The target is the pyridoxamine 5'-phosphate oxidase putative domain-containing protein from Kocuria.

Target sequence: MAGMTAENPYRDLTRDEMWQLLDDEPFGRLAVQAGGFVDIFPVNFVVHGKKLWFRTAPGSKLAALTVNDQVAFEADHRDEDRLRVSSVVLQGRARRVDDAQERELAESLGLRTWVRSFKPVFVVIEPDQIHGRSFPVGPADDSEDDDQD

Starting antibody Fv, numbered sequentially along each chain: VH: QVQLQESGPGLVKPSETLSLTCTVSGGSISSDFWSWIRQPPGKGLEWIGYIVVNFYTSYNPSLKSRVTISVDTAKNQFSLNLNSVTAADTAVYYCARARIGEKDWDFVYVGFDVWGQGTPVTVSS VL: DIVMTQSPLSLPVTPGEPASMSCRSSQSLLLPPDLYLLDWYLQKPGQSPQLLIYLASDRASGVSDRFSGSGSGTNFTLKISRVEAEDVGVYYCMQSLELPFTFGPGTKVDIK

A model of the two together, with the target as the first chain:
Amino acid sequence: MAGMTAENPYRDLTRDEMWQLLDDEPFGRLAVQAGGFVDIFPVNFVVHGKKLWFRTAPGSKLAALTVNDQVAFEADHRDEDRLRVSSVVLQGRARRVDDAQERELAESLGLRTWVRSFKPVFVVIEPDQIHGRSFPVGPADDSEDDDQD
Amino acid sequence: QVQLQESGPGLVKPSETLSLTCTVSGGSISSDFWSWIRQPPGKGLEWIGYIVVNFYTSYNPSLKSRVTISVDTAKNQFSLNLNSVTAADTAVYYCARARIGEKDWDFVYVGFDVWGQGTPVTVSS
Amino acid sequence: DIVMTQSPLSLPVTPGEPASMSCRSSQSLLLPPDLYLLDWYLQKPGQSPQLLIYLASDRASGVSDRFSGSGSGTNFTLKISRVEAEDVGVYYCMQSLELPFTFGPGTKVDIK
């Protein structure tokens, strides 16, 4: 895109861009259905094997809600130099990690806790669909450029 | 508001099993850590164990061979069984809730923020 | 097991004046990088314990700002800026860094 490029205000991310965004962003928002309502939980997550891994406290509402259920997940990145946001929305299935080998894997991904008085709950999200977009933020971009009618 | 109430016999014979129930109201037992803590007469507090419903239990090693903590989610209750009691098990028994919260995307211990009123148990012939 | 000790075991106080008590652990209660897993509880006469302070310095919901906790490593302090008659009871510290959770022996606070 040389010199005079007016970027498309909205574009779809490629699959590689979506996974790179998820790999680079340490936090996202997990949406979970609970008895006719939808709750949103911020989570610190790690990408591994094209799955999202996170930990939560045992006895938390999130731990109780993520047992073999359909979920949606969102993470985004703000590019302050370009005044753009990229956002990824993922739909999939959350399941609790109970198997000893899988728990060992989760710990190796940096999800180990330092507290010795409880064991964390590990959750993996197995994606079904993933969608991503890039769009401008703040004042309309044409207010900075010569807005030619 | 979550409230806890202990119930059970106040007198238990030596060598028998002490059984207590804690009823939870104003909240669901399916979240949080649910603990038993005891206090012998004129003495300090001793943690017995906790249950995290649908996940696991943990017990004080000093009592582990004799203690079971269980849950009845339909009744919103959790229970303590302490086998083979002796006079040393005479105490006020409390149930208590603890939570693990989050701060700056990390886990934060909140402590035992809700307690039952306590139920005195005497082990005597 | 982490052994908790408290001093003094008996603390006579005068209403309106400050009071201070100590808790020590047999090993560091640090959760890296900078949190300490130490609680303070008050047990008023004839009542159940109530949580005052968690994470060494954070007040529980509804606890008066007359109470403050401080400390690091193995040494922790609870202060009452202005003692009131309702503050009478036994103050326990507890560590939650590792199982079993262990309490100190208590500091009994009484009005002189």

All structures and binding outcomes here are computed predictions, not laboratory measurements.

What happens when the heavy chain has glycine in place of Ser31 and tyrosine in place of both Phe33 and Phe55? On the target, Ser31 grazes Gly59, Phe33 contacts Pro58 and Phe118, and Phe55 contacts Arg96 and Val121.

Predicted affinity is about unchanged, so the starting design remains the current lead. Heavy-chain Tyr33 hydrogen-bonds to the target's Lys119 backbone, and Tyr55 trades target Arg96 for Arg103. Losses elsewhere, including a light-chain hydrogen bond to target Ser117, may offset the gain.

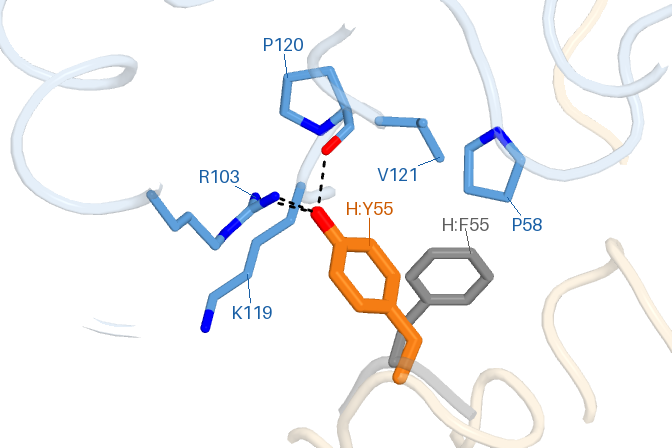
Tyrosine (orange) in place of heavy-chain Phe55 (gray, overlaid on the new pose), with target Pro58, Arg103 and Val121 in blue. Only one of the repeated predictions is pictured each time, with dashes for its possible hydrogen bonds; the text counts only contacts that most of the models share.

How about glycine in place of heavy-chain Trp105, with tyrosine in place of both light-chain Leu97 and Glu98? Trp105 rests against target Phe27 and Pro42, Leu97 makes backbone hydrogen bonds with target Arg116 and Ser117, and Glu98 forms a salt bridge with that arginine.

Predicted affinity falls sharply, and the binder cannot be placed reliably. Losing both an aromatic surface and a charge pair is a plausible cause.

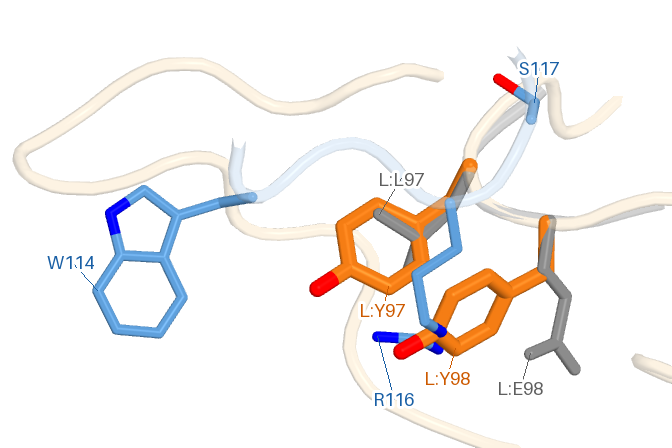
Tyrosines in place of light-chain Leu97 and Glu98, overlaid on the earlier pose near target Trp114, Arg116 and Ser117.

What if the heavy chain takes tyrosine in place of Phe55 and phenylalanine in place of both Trp105 and Tyr109? Phe55 touches target Arg96 and Val121, Trp105 covers target Phe27 and Pro42, and Tyr109 has no consistent contact.

This design is predicted to strengthen binding and becomes the current lead. Tyr55 meets target Pro58, Gly59 and Val121, Phe105 adds target Val43, and Phe109 brushes target Phe118. The smaller ring at 105 may fit its nonpolar patch better, though no mutation is tested alone.

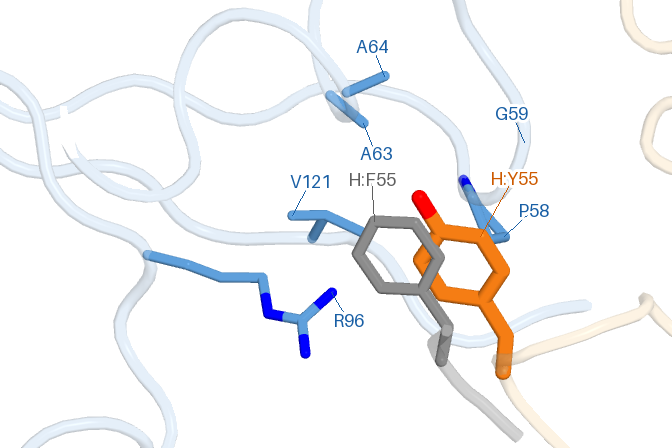
Tyrosine in place of heavy-chain Phe55, near target Pro58, Gly59, Arg96 and Val121.

What comes of tyrosine in place of heavy-chain Phe105, valine in place of light-chain Leu31 and glutamate in place of light-chain Leu99? Phe105 contacts target Phe27, Pro42 and Val43, Leu31 meets target Trp114 and Val115, and Leu99 touches target Ser117.

Predicted affinity falls. Tyr105 loses target Val43 and Val31 loses target Val115, while Glu99 keeps the serine contact. Heavy-chain Tyr55 gains hydrogen bonds to target Arg103 and Pro120, but these apparently cannot make up for the reduced nonpolar contact.

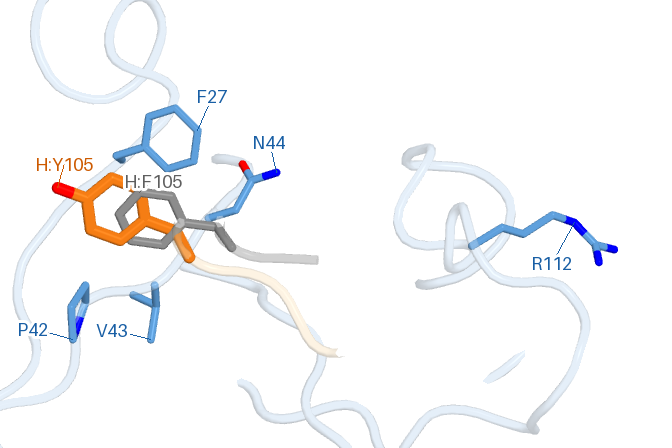
Tyrosine in place of heavy-chain Phe105, near target Phe27, Pro42 and Val43.

How does the binder fare with lysine in place of heavy-chain Tyr50, valine in place of heavy-chain Tyr55 and asparagine in place of light-chain Pro32? Tyr50 hydrogen-bonds to the target's Ser117 backbone, Tyr55 contacts target Pro58, Gly59 and Val121, and Pro32 has no lasting contact.

The mutations are predicted to weaken binding greatly, leaving no trustworthy model of the complex. Removing both tyrosines probably costs a hydrogen bond and a broad packing surface.

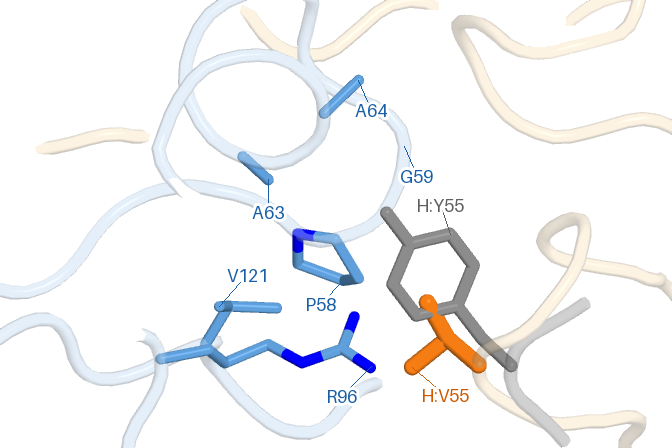
Valine in place of heavy-chain Tyr55, near target Pro58, Gly59 and Val121.

What about asparagine in place of heavy-chain Tyr50, phenylalanine in place of heavy-chain Asp106 and valine in place of light-chain Leu37? In the current lead, Tyr50 bonds to target Ser117, Asp106 grazes target Thr113, and Leu37 leans on target Val115.

Predicted affinity falls. Phe106 settles against target Arg112 and Thr113, and some contacts form elsewhere, but Asn50 and Val37 both disengage. They are probably too short to reach the target's loop.

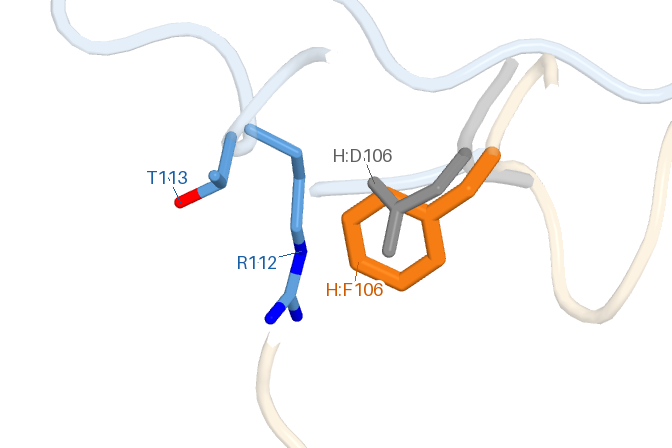
Phenylalanine in place of heavy-chain Asp106, near target Arg112 and Thr113.

What follows from tryptophan in place of heavy-chain Tyr56, phenylalanine in place of heavy-chain Ile100 and isoleucine in place of light-chain Leu37? Tyr56 contacts target Pro58 and Lys119, hydrogen-bonding to the latter's backbone. Ile100 touches target Ala57 and Phe118, and Leu37 touches target Val115.

This combination is predicted to weaken binding. Phe100 adds target Pro58 and Trp114, and Ile37 keeps its contact. However, Trp56 lacks the hydrogen bond and heavy-chain Phe105 loses target Val43, so the larger rings may disturb the surrounding fit.

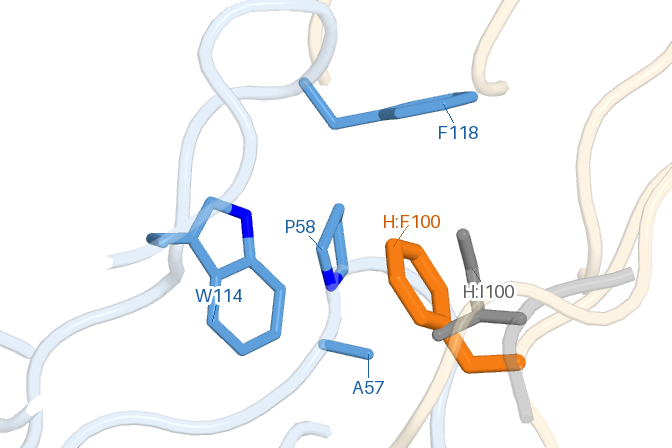
Phenylalanine in place of heavy-chain Ile100, near target Ala57, Pro58, Trp114 and Phe118.

What is the effect of serine in place of heavy-chain Tyr50, methionine in place of heavy-chain Phe109 and aspartate in place of light-chain Glu98? Tyr50 bonds to target Ser117, Phe109 skims target Phe118, and Glu98 lies against target Arg116 in a salt bridge.

Predicted affinity falls steeply, with no dependable binding arrangement. Aspartate keeps the charge and serine keeps a hydroxyl, but both may fall short of their partners.

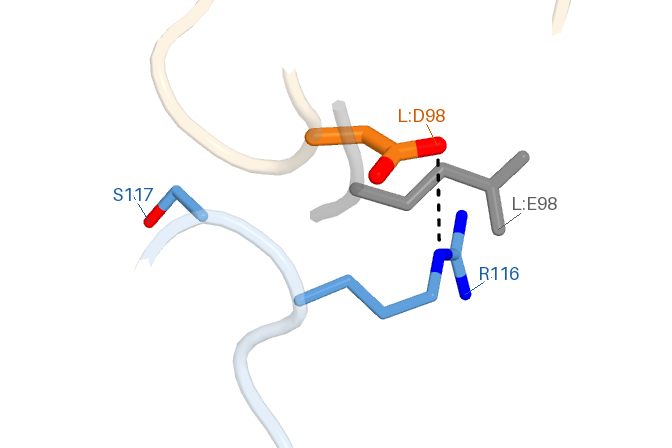
Aspartate in place of light-chain Glu98, near target Arg116 and Ser117.

And what if serine in place of heavy-chain Tyr50 comes with tryptophan in place of heavy-chain Val52 and alanine in place of light-chain Gln27? Tyr50 holds the target's Ser117 backbone, Val52 sits against target Pro58, and Gln27 brushes target Arg116.

Again predicted affinity falls sharply, and the binder's position is uncertain. Tryptophan may crowd the proline, compounding the loss of the tyrosine.

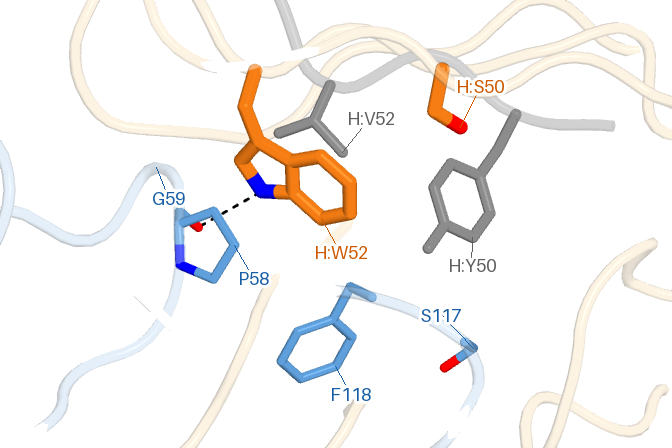
Tryptophan in place of heavy-chain Val52 and serine in place of Tyr50, near target Pro58, Ser117 and Phe118.

How about leucine in place of heavy-chain Ala98, isoleucine in place of light-chain Leu97 and leucine in place of light-chain Phe101? Ala98 makes no regular target contact, Leu97 pairs its backbone with target Arg116 and Ser117, and Phe101 presses on that serine.

Predicted affinity rises, making this the current lead. Leu98 still has no regular contact, Ile97 preserves the backbone bonds, and Leu101 only grazes the serine. Heavy-chain Phe109 now nestles against target Ser117 and Phe118, suggesting that repacking within the binder positions its ring better.

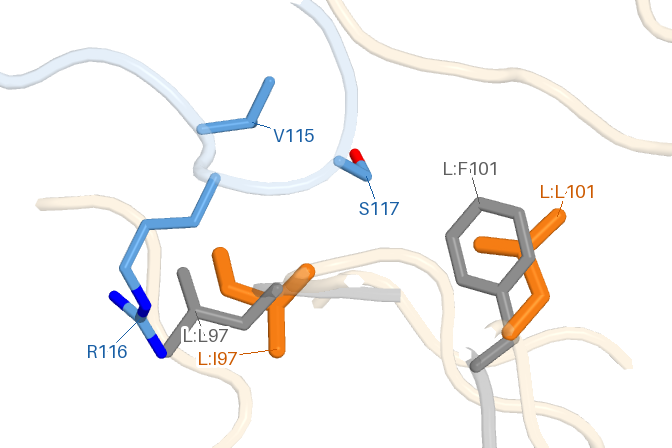
Isoleucine in place of light-chain Leu97 and leucine in place of Phe101, near target Val115, Arg116 and Ser117.

What happens if the heavy chain carries tyrosine in place of Phe33, asparagine in place of Tyr56 and glycine in place of Asp104? Phe33 contacts target Pro58 and Phe118, Tyr56 touches that proline and hydrogen-bonds to target Lys119, and the Asp104 backbone bonds to target Arg112.

Together they are predicted to strengthen binding, and this design becomes the current lead. Tyr33 keeps its packing and hydrogen-bonds to the target's Pro58 backbone. Asn56 merely brushes the proline, Gly104 disengages, and heavy-chain Phe107 trades target Phe118 for Ser60. The new bond may help, but Tyr33 earlier brought no net gain alongside different mutations, so contacts only partly explain the result.

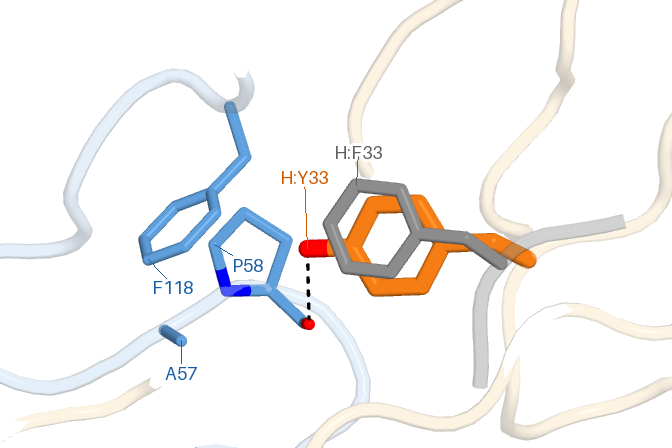
Tyrosine in place of heavy-chain Phe33, near target Ala57, Pro58 and Phe118.

What about lysine in place of both heavy-chain Phe105 and Phe107, with methionine in place of light-chain Leu31? Phe105 now spans target Phe27, Pro42, Val43 and Asn44. Phe107 covers target Thr56, Ala57 and Ser60, and Leu31 touches target Val115.

Predicted affinity falls a long way, and no convincing complex emerges. Burying charged lysines where the rings sit is probably costly.

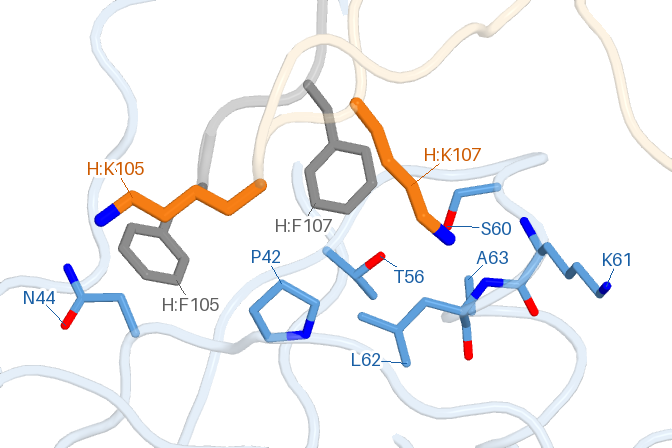
Lysines in place of heavy-chain Phe105 and Phe107, overlaid on the earlier pose near target Pro42, Asn44, Thr56 and Ser60.

How does a heavy chain with glutamine in place of Tyr55, methionine in place of Phe105 and tyrosine in place of Phe109 compare? Tyr55 contacts target Pro58, Arg96 and Val121, Phe105 covers the target's Phe27 patch, and Phe109 meets target Ser117 and Phe118.

These mutations are predicted to weaken binding severely, and the new contacts cannot be read reliably. Flexible side chains may be poor substitutes for the flat rings at 55 and 105.

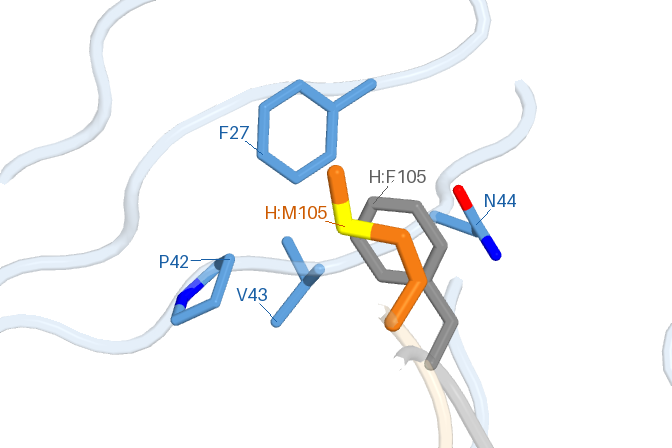
Methionine in place of heavy-chain Phe105, near target Phe27, Pro42, Val43 and Asn44.

What if the heavy chain returns to phenylalanine in place of Tyr55, tyrosine in place of Asn56 and tryptophan in place of Phe105? Tyr55 touches target Pro58, Arg96 and Val121, Asn56 skims that proline, and Phe105 occupies the target's Phe27 patch.

Predicted affinity falls, so the current lead stays. Phe55 and Trp105 keep the same partners, Tyr56 recovers its bond to target Lys119, and heavy-chain Asp32 gains a backbone bond with target Gly59. The contacts do not explain the decline.

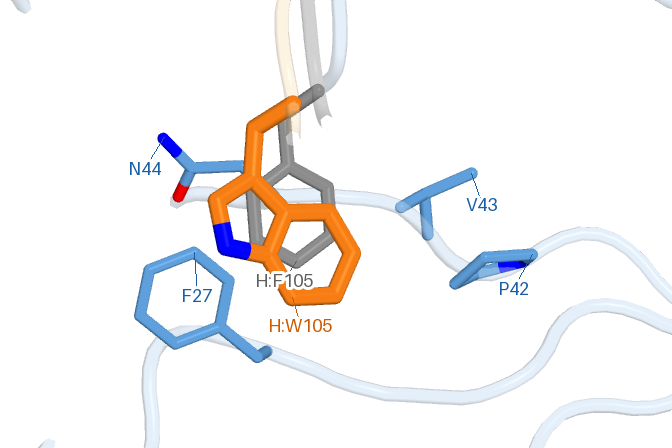
Tryptophan in place of heavy-chain Phe105, near target Phe27, Pro42, Val43 and Asn44.

Which design is best overall? It carries heavy-chain Tyr33, Tyr55, Asn56, Leu98, Gly104, Phe105 and Phe109, with light-chain Ile97 and Leu101. Its predicted affinity is far above the starting design's, and its interface is modelled with moderate confidence.

Final sequence: VH: QVQLQESGPGLVKPSETLSLTCTVSGGSISSDYWSWIRQPPGKGLEWIGYIVVNYNTSYNPSLKSRVTISVDTAKNQFSLNLNSVTAADTAVYYCARLRIGEKGFDFVFVGFDVWGQGTPVTVSS VL: DIVMTQSPLSLPVTPGEPASMSCRSSQSLLLPPDLYLLDWYLQKPGQSPQLLIYLASDRASGVSDRFSGSGSGTNFTLKISRVEAEDVGVYYCMQSIELPLTFGPGTKVDIK

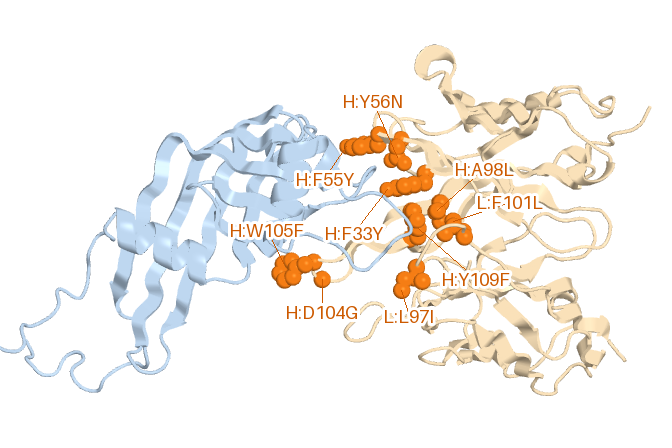
The final complex, with the target pale blue, the binder pale orange and side chains that differ from the start as orange spheres.

What does this target want from a binder? The predictions favor aromatic and nonpolar heavy-chain residues: Tyr33, Val52, Tyr55, Ile100 and Phe107 around the target's Pro58 loop, Phe109 beside target Phe118, and Phe105 on the Phe27 patch. Heavy-chain Asp106 supplies a negative charge for target Arg55.

Along the target's Val115 to Ser117 stretch, they favor light-chain leucines at 31, 37 and 99, backbone hydrogen bonds from light-chain 96 and 97, and polar side chains with enough reach: light-chain Glu98 for target Arg116 and heavy-chain Tyr50 for the Ser117 backbone.

They disfavor replacing heavy-chain Tyr50 or light-chain Glu98, removing the rings at heavy-chain 55, 105 or 107, and adding bulk at heavy-chain 52 or 100. Because mutations always come in groups here, each single-position preference remains an inference.